Student: What is the starting design, and how does it sit on its target?

The target is a YozE SAM-like domain-containing protein from Vagococcus, possibly a single domain of it: MRNKSFHQFVQTKRNPKATDALATLAEEICQDSQFPRFSTEYNEISRYLEDSVNYVQSMDHFDVLWQQYEENT

The binder is a nanobody, numbered sequentially along its chain: QVQLVETGGGLVQAGGSLRLSCAASGNTSNIYYMGWYRQAPGKQRELVAAIRLSGRTEYADSVQGRFTISRDNAKNAVYLQMNSLTPEDTAVYFCNAVRLLPDSPDGEEEYWGQGTQVTVSS

Tutor: The structures and outcomes here all come from prediction, with nothing measured. The nanobody rests mainly on a helical surface. From CDR1, Asn30 packs on target Val64 and hydrogen-bonds to target Gln68, while Tyr32 lies against target Asp60. From CDR2, Arg52 forms a salt bridge with that aspartate, and Leu53 covers target Asp63 and Val64. From CDR3, Leu100 meets target Leu22, His61 and Val64, and Pro105 touches Thr19 in a target loop. This is our first template, the best design so far, against which a candidate is compared.

Student: What does N30F+L53V+L100M do?

Tutor: It scores below the template, which we keep. No reliable pose emerges. All three original side chains touch target Val64, so reshaping them together may spoil the fit around it, but no single mutation can be blamed.

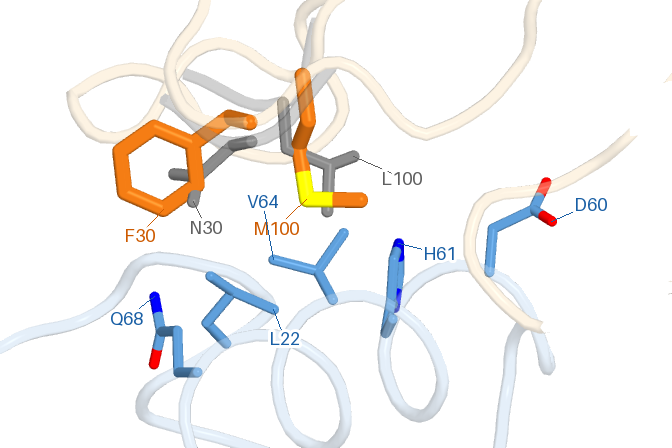
L100M and N30F near target Leu22, His61, Val64 and Gln68, with old side chains gray, new ones orange and target residues blue. Dashes in these pictures mark polar contacts in a single prediction; some don't hold up in repeat predictions, and the text doesn't count them.

Student: And L53K alone?

Tutor: That also scores below the template, and its placement is uncertain. Lysine might seem a natural partner for target Asp63, but the binder's Leu53 also covers Val64, and a charged, flexible side chain probably replaces that nonpolar packing poorly.

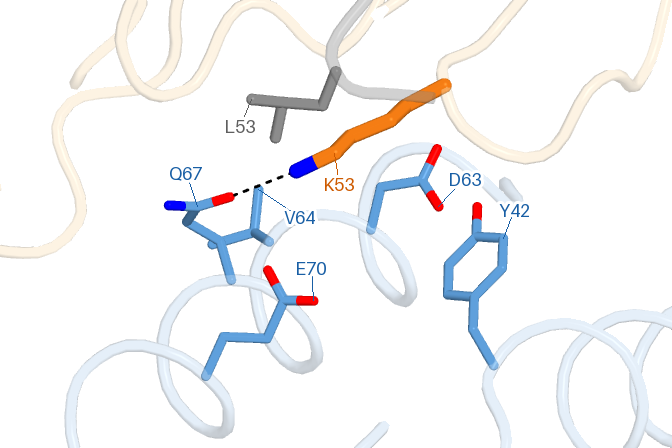
L53K beside target Asp63, Val64 and Gln67.

Student: What about S54N, next door in CDR2?

Tutor: It scores about level with the template, so serine stays. Either residue only grazes target Tyr42 and Asp63, suggesting that little depends on this swap at the rim.

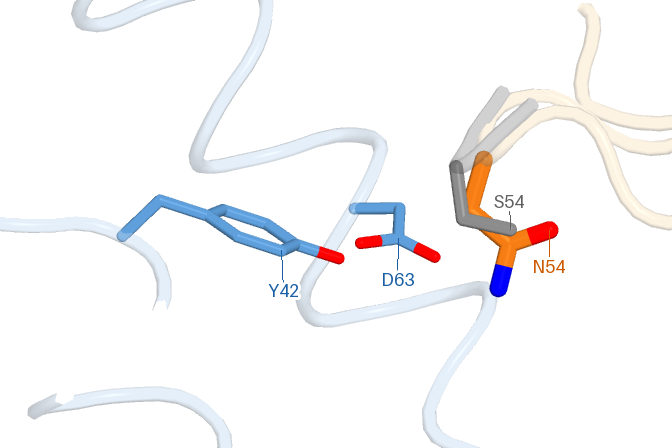
S54N with target Tyr42 and Asp63.

Student: How does P102F+D106A+G107D, in CDR3, fare?

Tutor: This candidate scores above the template and replaces it. The binder's Pro102 only brushed target Asp20, whereas Phe102 packs against target Lys13, Leu22, Ala23 and Leu65, a largely nonpolar patch suited to an aromatic ring. Where Gly107 had no lasting contact, Asp107 lies on target Asp20 and Ala21 and hydrogen-bonds to the Ala21 backbone. Ala106, replacing an aspartate with no steady partner, just skims target Asp20.

The pose also shifts, with binder Arg52 now packing on target Asp60, and binder Asp103 on target Asn15 and Ala18. This comparison cannot divide the credit among the mutations.

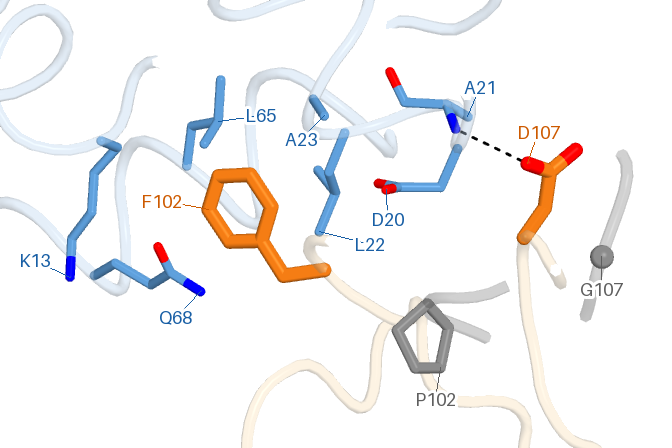
P102F and G107D among target Lys13, Asp20, Ala21, Leu22, Ala23 and Leu65.

Student: What happens with F102Y+D103G?

Tutor: The pair scores below the template and is dropped. Binder Tyr102 gains a hydrogen bond to target Gln68, but of phenylalanine's partners it keeps only Leu22. Gly103 retains the backbone hydrogen bond to target Asp20 and sheds the nearby like charge, yet loses the packing on Asn15 and Ala18. Binder Ser104 also loses its backbone bond to Asp20. The new polar contact apparently cannot repay these losses.

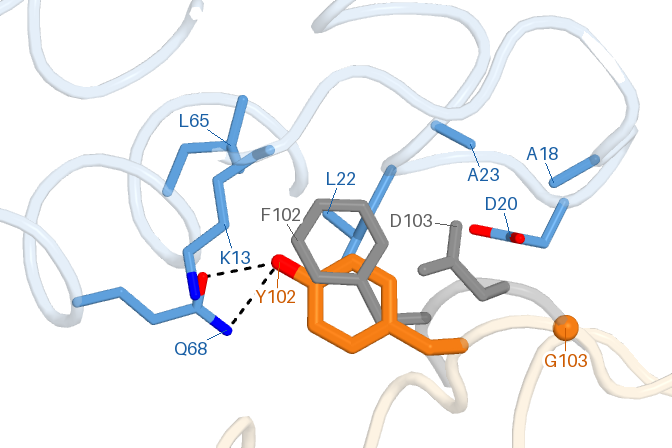
F102Y and D103G with target Ala18, Asp20, Leu22, Leu65 and Gln68.

Student: And F102N+S104R?

Tutor: It scores far below the template, with no trustworthy pose. A small polar amide seems ill suited to the patch under binder Phe102, and a bulky arginine could disturb the loop where Ser104 bonds to target Asp20. Either or both may be responsible.

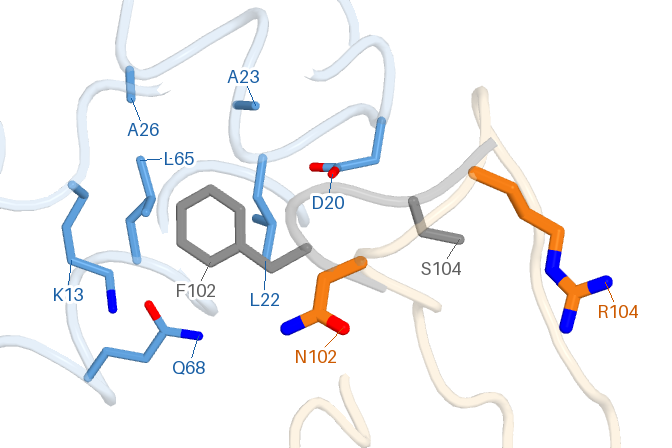
F102N and S104R near target Lys13, Asp20, Leu22 and Leu65.

Student: Where does N30L+Y32K+D107M land?

Tutor: Far below the template, again without a settled pose. It replaces the binder side chains that hydrogen-bond to target Gln68 and Ala21, along with the ring resting on target Asp60. Whatever attraction lysine offers that aspartate does not rescue the combination.

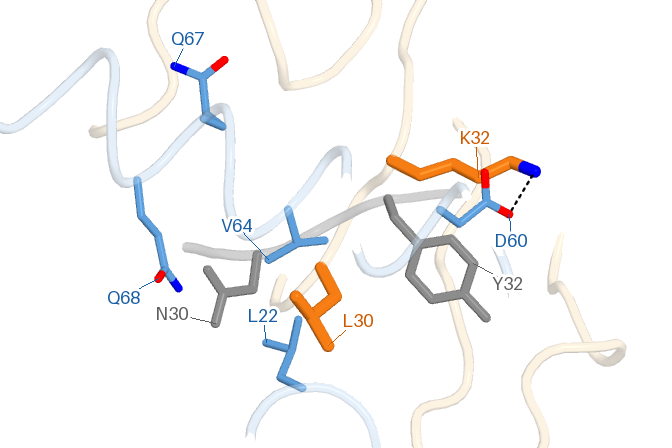
N30L and Y32K near target Asp60, Val64 and Gln68.

Student: How about N30L+Y32N+A106K?

Tutor: This too scores far below the template and cannot be placed reliably. Binder Asp107 is intact here, and Ala106 had only a glancing contact with target Asp20. Suspicion therefore falls on CDR1, where both candidates introduce Leu30 and remove Tyr32, though neither change is isolated.

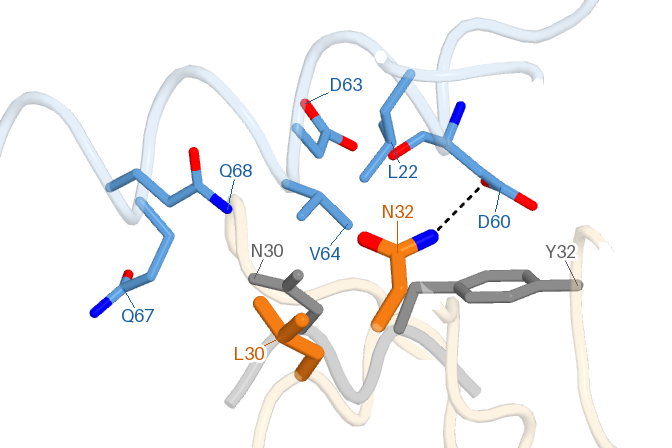
N30L and Y32N with target Asp60, Val64 and Gln68.

Student: What does F102L do by itself?

Tutor: It scores below the template, so phenylalanine stays. Leucine reaches target Leu22 but misses Lys13, Ala23 and Leu65. Binder Asp103 also comes away from target Asn15 and Ala18, and binder Ser104 loses its bond to target Asp20. Being hydrophobic seems insufficient: the broad ring probably both fills the patch and positions the loop.

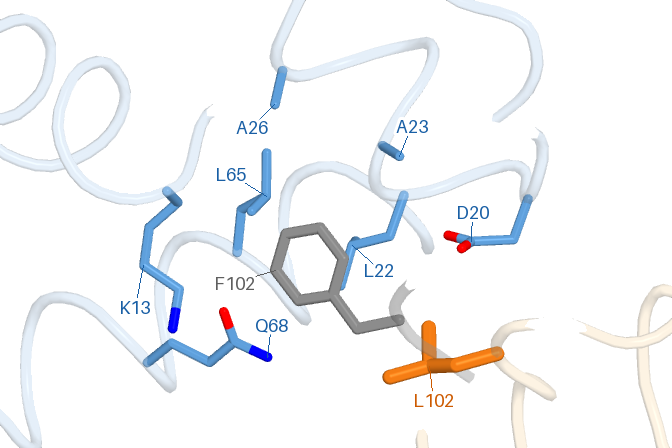
F102L against target Lys13, Leu22, Ala23 and Leu65.

Student: And N30M?

Tutor: Methionine scores above the template and is carried forward. Binder Asn30 packed on target Val64 and hydrogen-bonded to Gln68; Met30 gives up that bond and packs on both. A long, flexible, nonpolar side chain plausibly settles along this helix well enough to outweigh an exposed hydrogen bond.

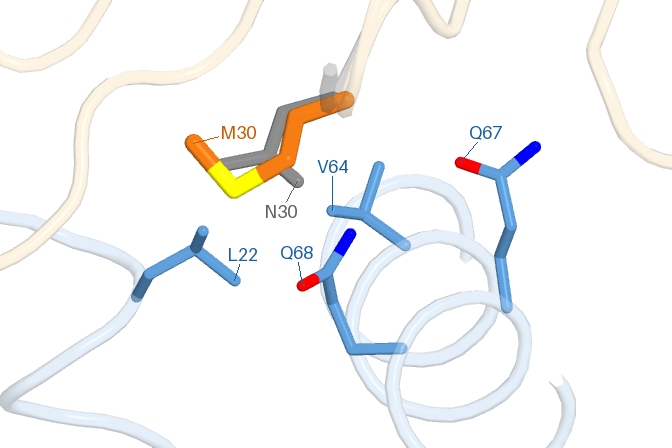
N30M beside target Val64 and Gln68.

Student: What comes of F102P on this template?

Tutor: It scores far below. Restoring the binder's original proline trades all the ring's packing for a faint touch on target Asp20. Binder Met30 also loses target Gln68, and binder Asp103 loses its packing and hydrogen bond with target Asn15. This single reversal shows how much the modelled interface relies on Phe102, which we keep.

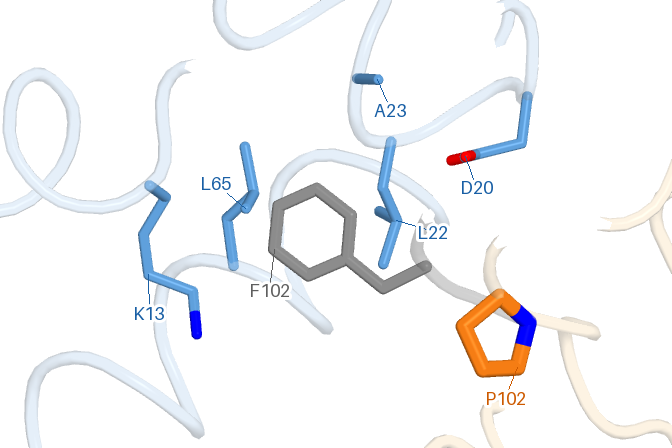
F102P with target Lys13, Asp20, Leu22, Ala23 and Leu65.

Student: What about V98K+A106L?

Tutor: The pair scores above the template and takes its place. The contacts do not explain why. Binder position 98 has no persistent target contact as either valine or lysine, and Leu106 only skims target Asp20, as alanine did.

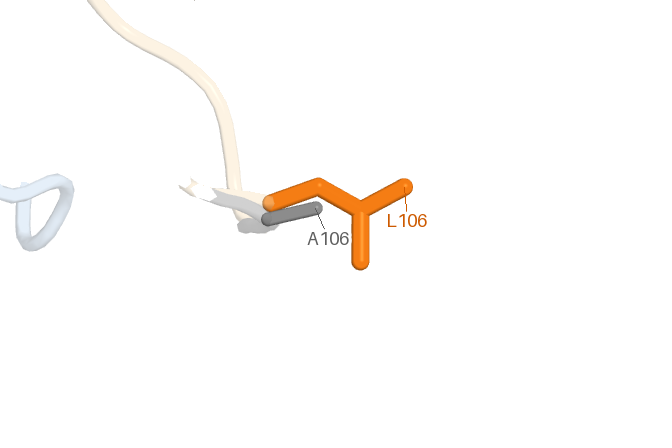
A106L, with no target residue near enough to be drawn.

Student: How does F102L fare in this new background?

Tutor: Here it scores far below the template. Leucine gives up the ring's packing and merely grazes target Asp20 and Leu22. Binder Met30 picks up target Leu22 but loses Gln68, binder Leu100 comes off Leu22, and binder Asp103 loses its hydrogen bond to target Asn15. Again the damage spreads beyond the mutated position.

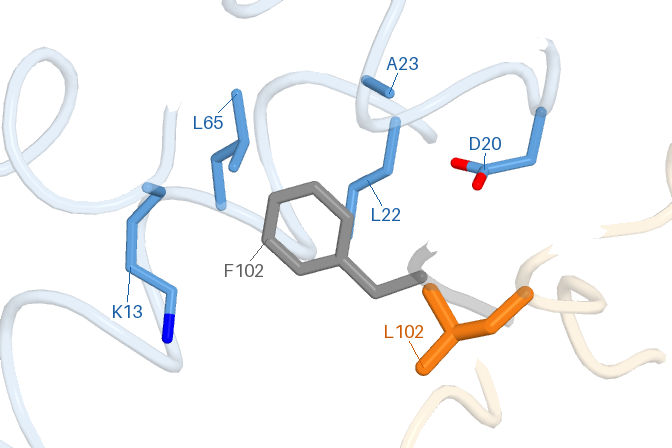
F102L near target Lys13, Asp20, Leu22 and Leu65.

Student: And S29K+M30A+S104V?

Tutor: That candidate scores far below the template as well. Binder Ser29 hydrogen-bonded to target Gln68, while Lys29 finds no stable partner. Ala30 hardly reaches target Val64 and leaves Gln68, and Val104 lacks serine's backbone bond to target Asp20. The pose shifts, bringing binder Leu106 onto target Gln57 but pulling Phe102 off target Lys13, Ala23 and Leu65. The ring seems to need support from the surrounding contacts.

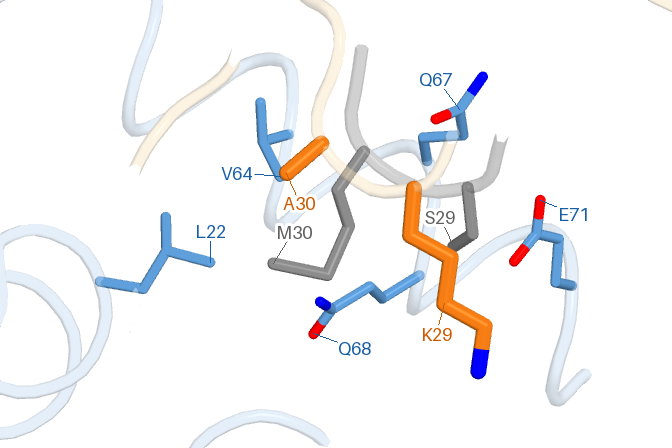
M30A and S29K near target Val64 and Gln68.

Student: What is the result of D103N+L106I?

Tutor: It scores above the template and becomes the new one. Binder Asn103 keeps aspartate's hydrogen bond to target Asn15, its packing on Asn15 and Ala18, and its backbone bond to Asp20, without putting a negative charge beside Asp20. Relief of that repulsion is a plausible explanation. However, Ile106, which brushes Asp20 just as leucine did, may contribute too.

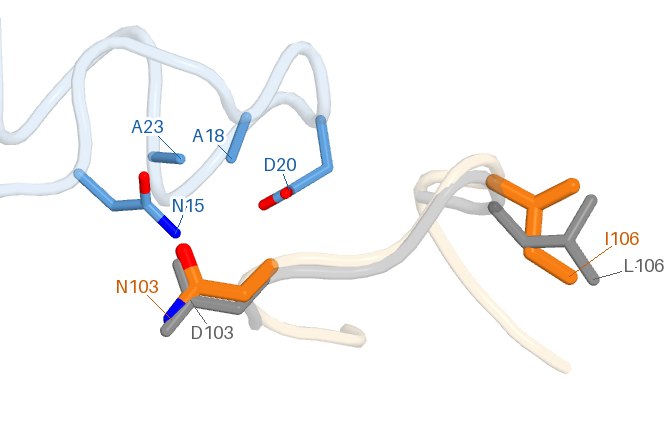
D103N and L106I with target Asn15, Ala18 and Asp20.

Student: What does R52L+N103L give?

Tutor: It scores far below the template and yields no dependable pose. Binder Leu52 cannot make arginine's salt bridge to target Asp60, and Leu103 has no amide to hydrogen-bond with target Asn15. Both swaps remove polar pairings, though their separate costs are unknown.

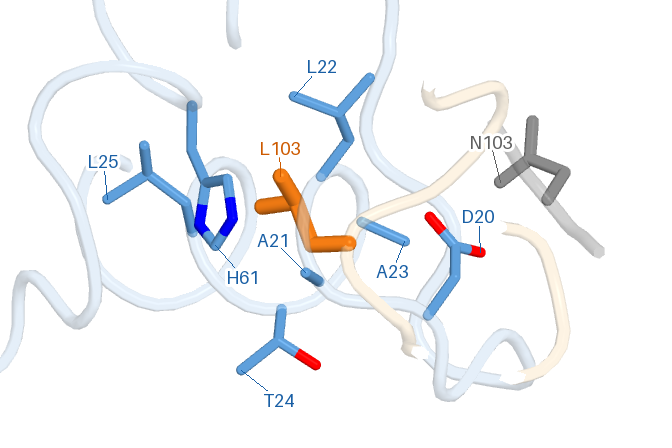
N103L laid onto the earlier design's pose, near target Asp20, Ala21, Leu22 and Ala23.

Student: And M30L+N103A+S104T?

Tutor: Far below the template is where it scores, with its position on the target unresolved. Branched leucine may not follow target Val64 and Gln68 as binder Met30 does. Alanine removes the amide facing target Asn15, and threonine adds a branch where binder Ser104 bonds to target Asp20. Any of these could matter.

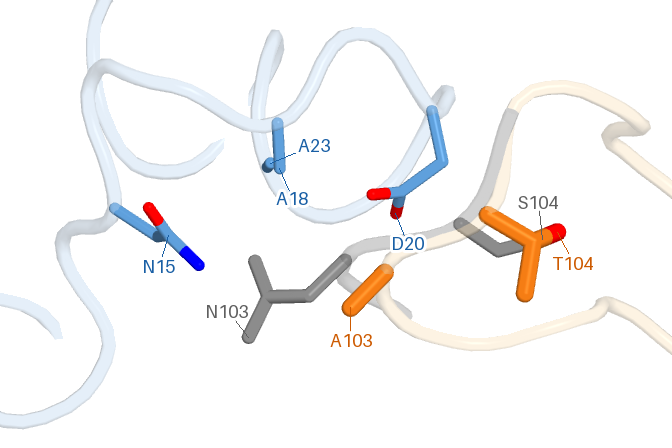
N103A and S104T near target Asn15, Ala18 and Asp20.

Student: How does M30H compare?

Tutor: Histidine scores below the template, so methionine stays. Binder His30 still packs on target Val64 and Gln68 and even adds a hydrogen bond to Gln68, so the contacts alone do not explain the drop. Both asparagine and histidine make that bond and trail methionine, which suggests that a pliable nonpolar fit matters more here.

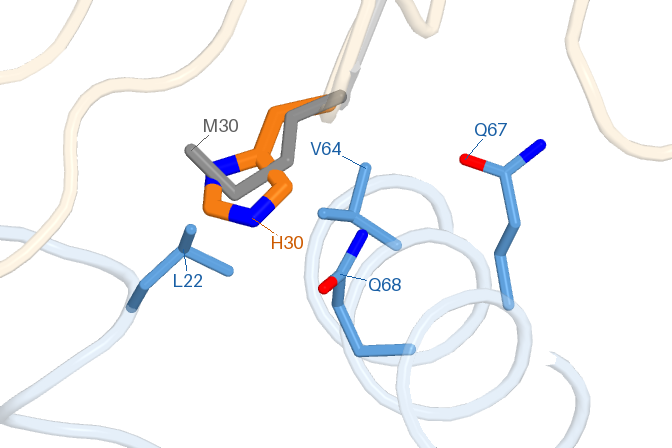
M30H beside target Val64 and Gln68.

Student: Which design comes out best overall?

Tutor: The one carrying N30M+V98K+P102F+D103N+D106I+G107D relative to the start. It scores far above the starting design, and its interface is predicted with confidence, though whether it really binds is unknown.

Its sequence is: QVQLVETGGGLVQAGGSLRLSCAASGNTSMIYYMGWYRQAPGKQRELVAAIRLSGRTEYADSVQGRFTISRDNAKNAVYLQMNSLTPEDTAVYFCNAKRLLFNSPIDEEEYWGQGTQVTVSS

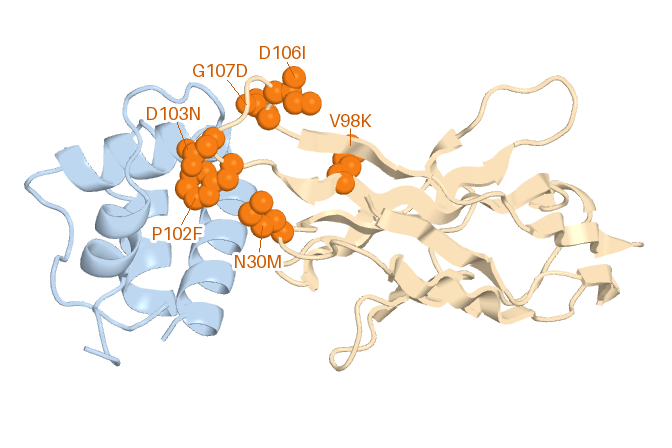
The whole final complex, with the target pale blue, the binder pale orange and side chains that differ from the start as orange spheres.

Student: So what does this target want from a binder?

Tutor: The predictions favor, most clearly, phenylalanine at binder position 102, spanning target Lys13, Leu22, Ala23 and Leu65. Around target Val64 they favor nonpolar packing, from flexible Met30 and from Leu53 and Leu100. Target Asp60 is met by the binder's positive Arg52 and aromatic Tyr32, although those two, like Leu100, are only ever changed alongside other residues.

Along the target's loop and the start of the adjoining helix, the favored design uses small polar residues: neutral Asn103 against Asn15 and Ala18, backbone bonds from Asn103 and Ser104 to Asp20, and Asp107 bonding to the Ala21 backbone. Binder Lys98 and Ile106 come with gains but have no clear contact role.

The predictions argue against leucine or proline at binder position 102, lysine at 53, histidine at 30 and, more tentatively, a negative charge at 103. Above all, they discourage giving up well-fitted nonpolar packing for an extra hydrogen bond or a possible charge pair.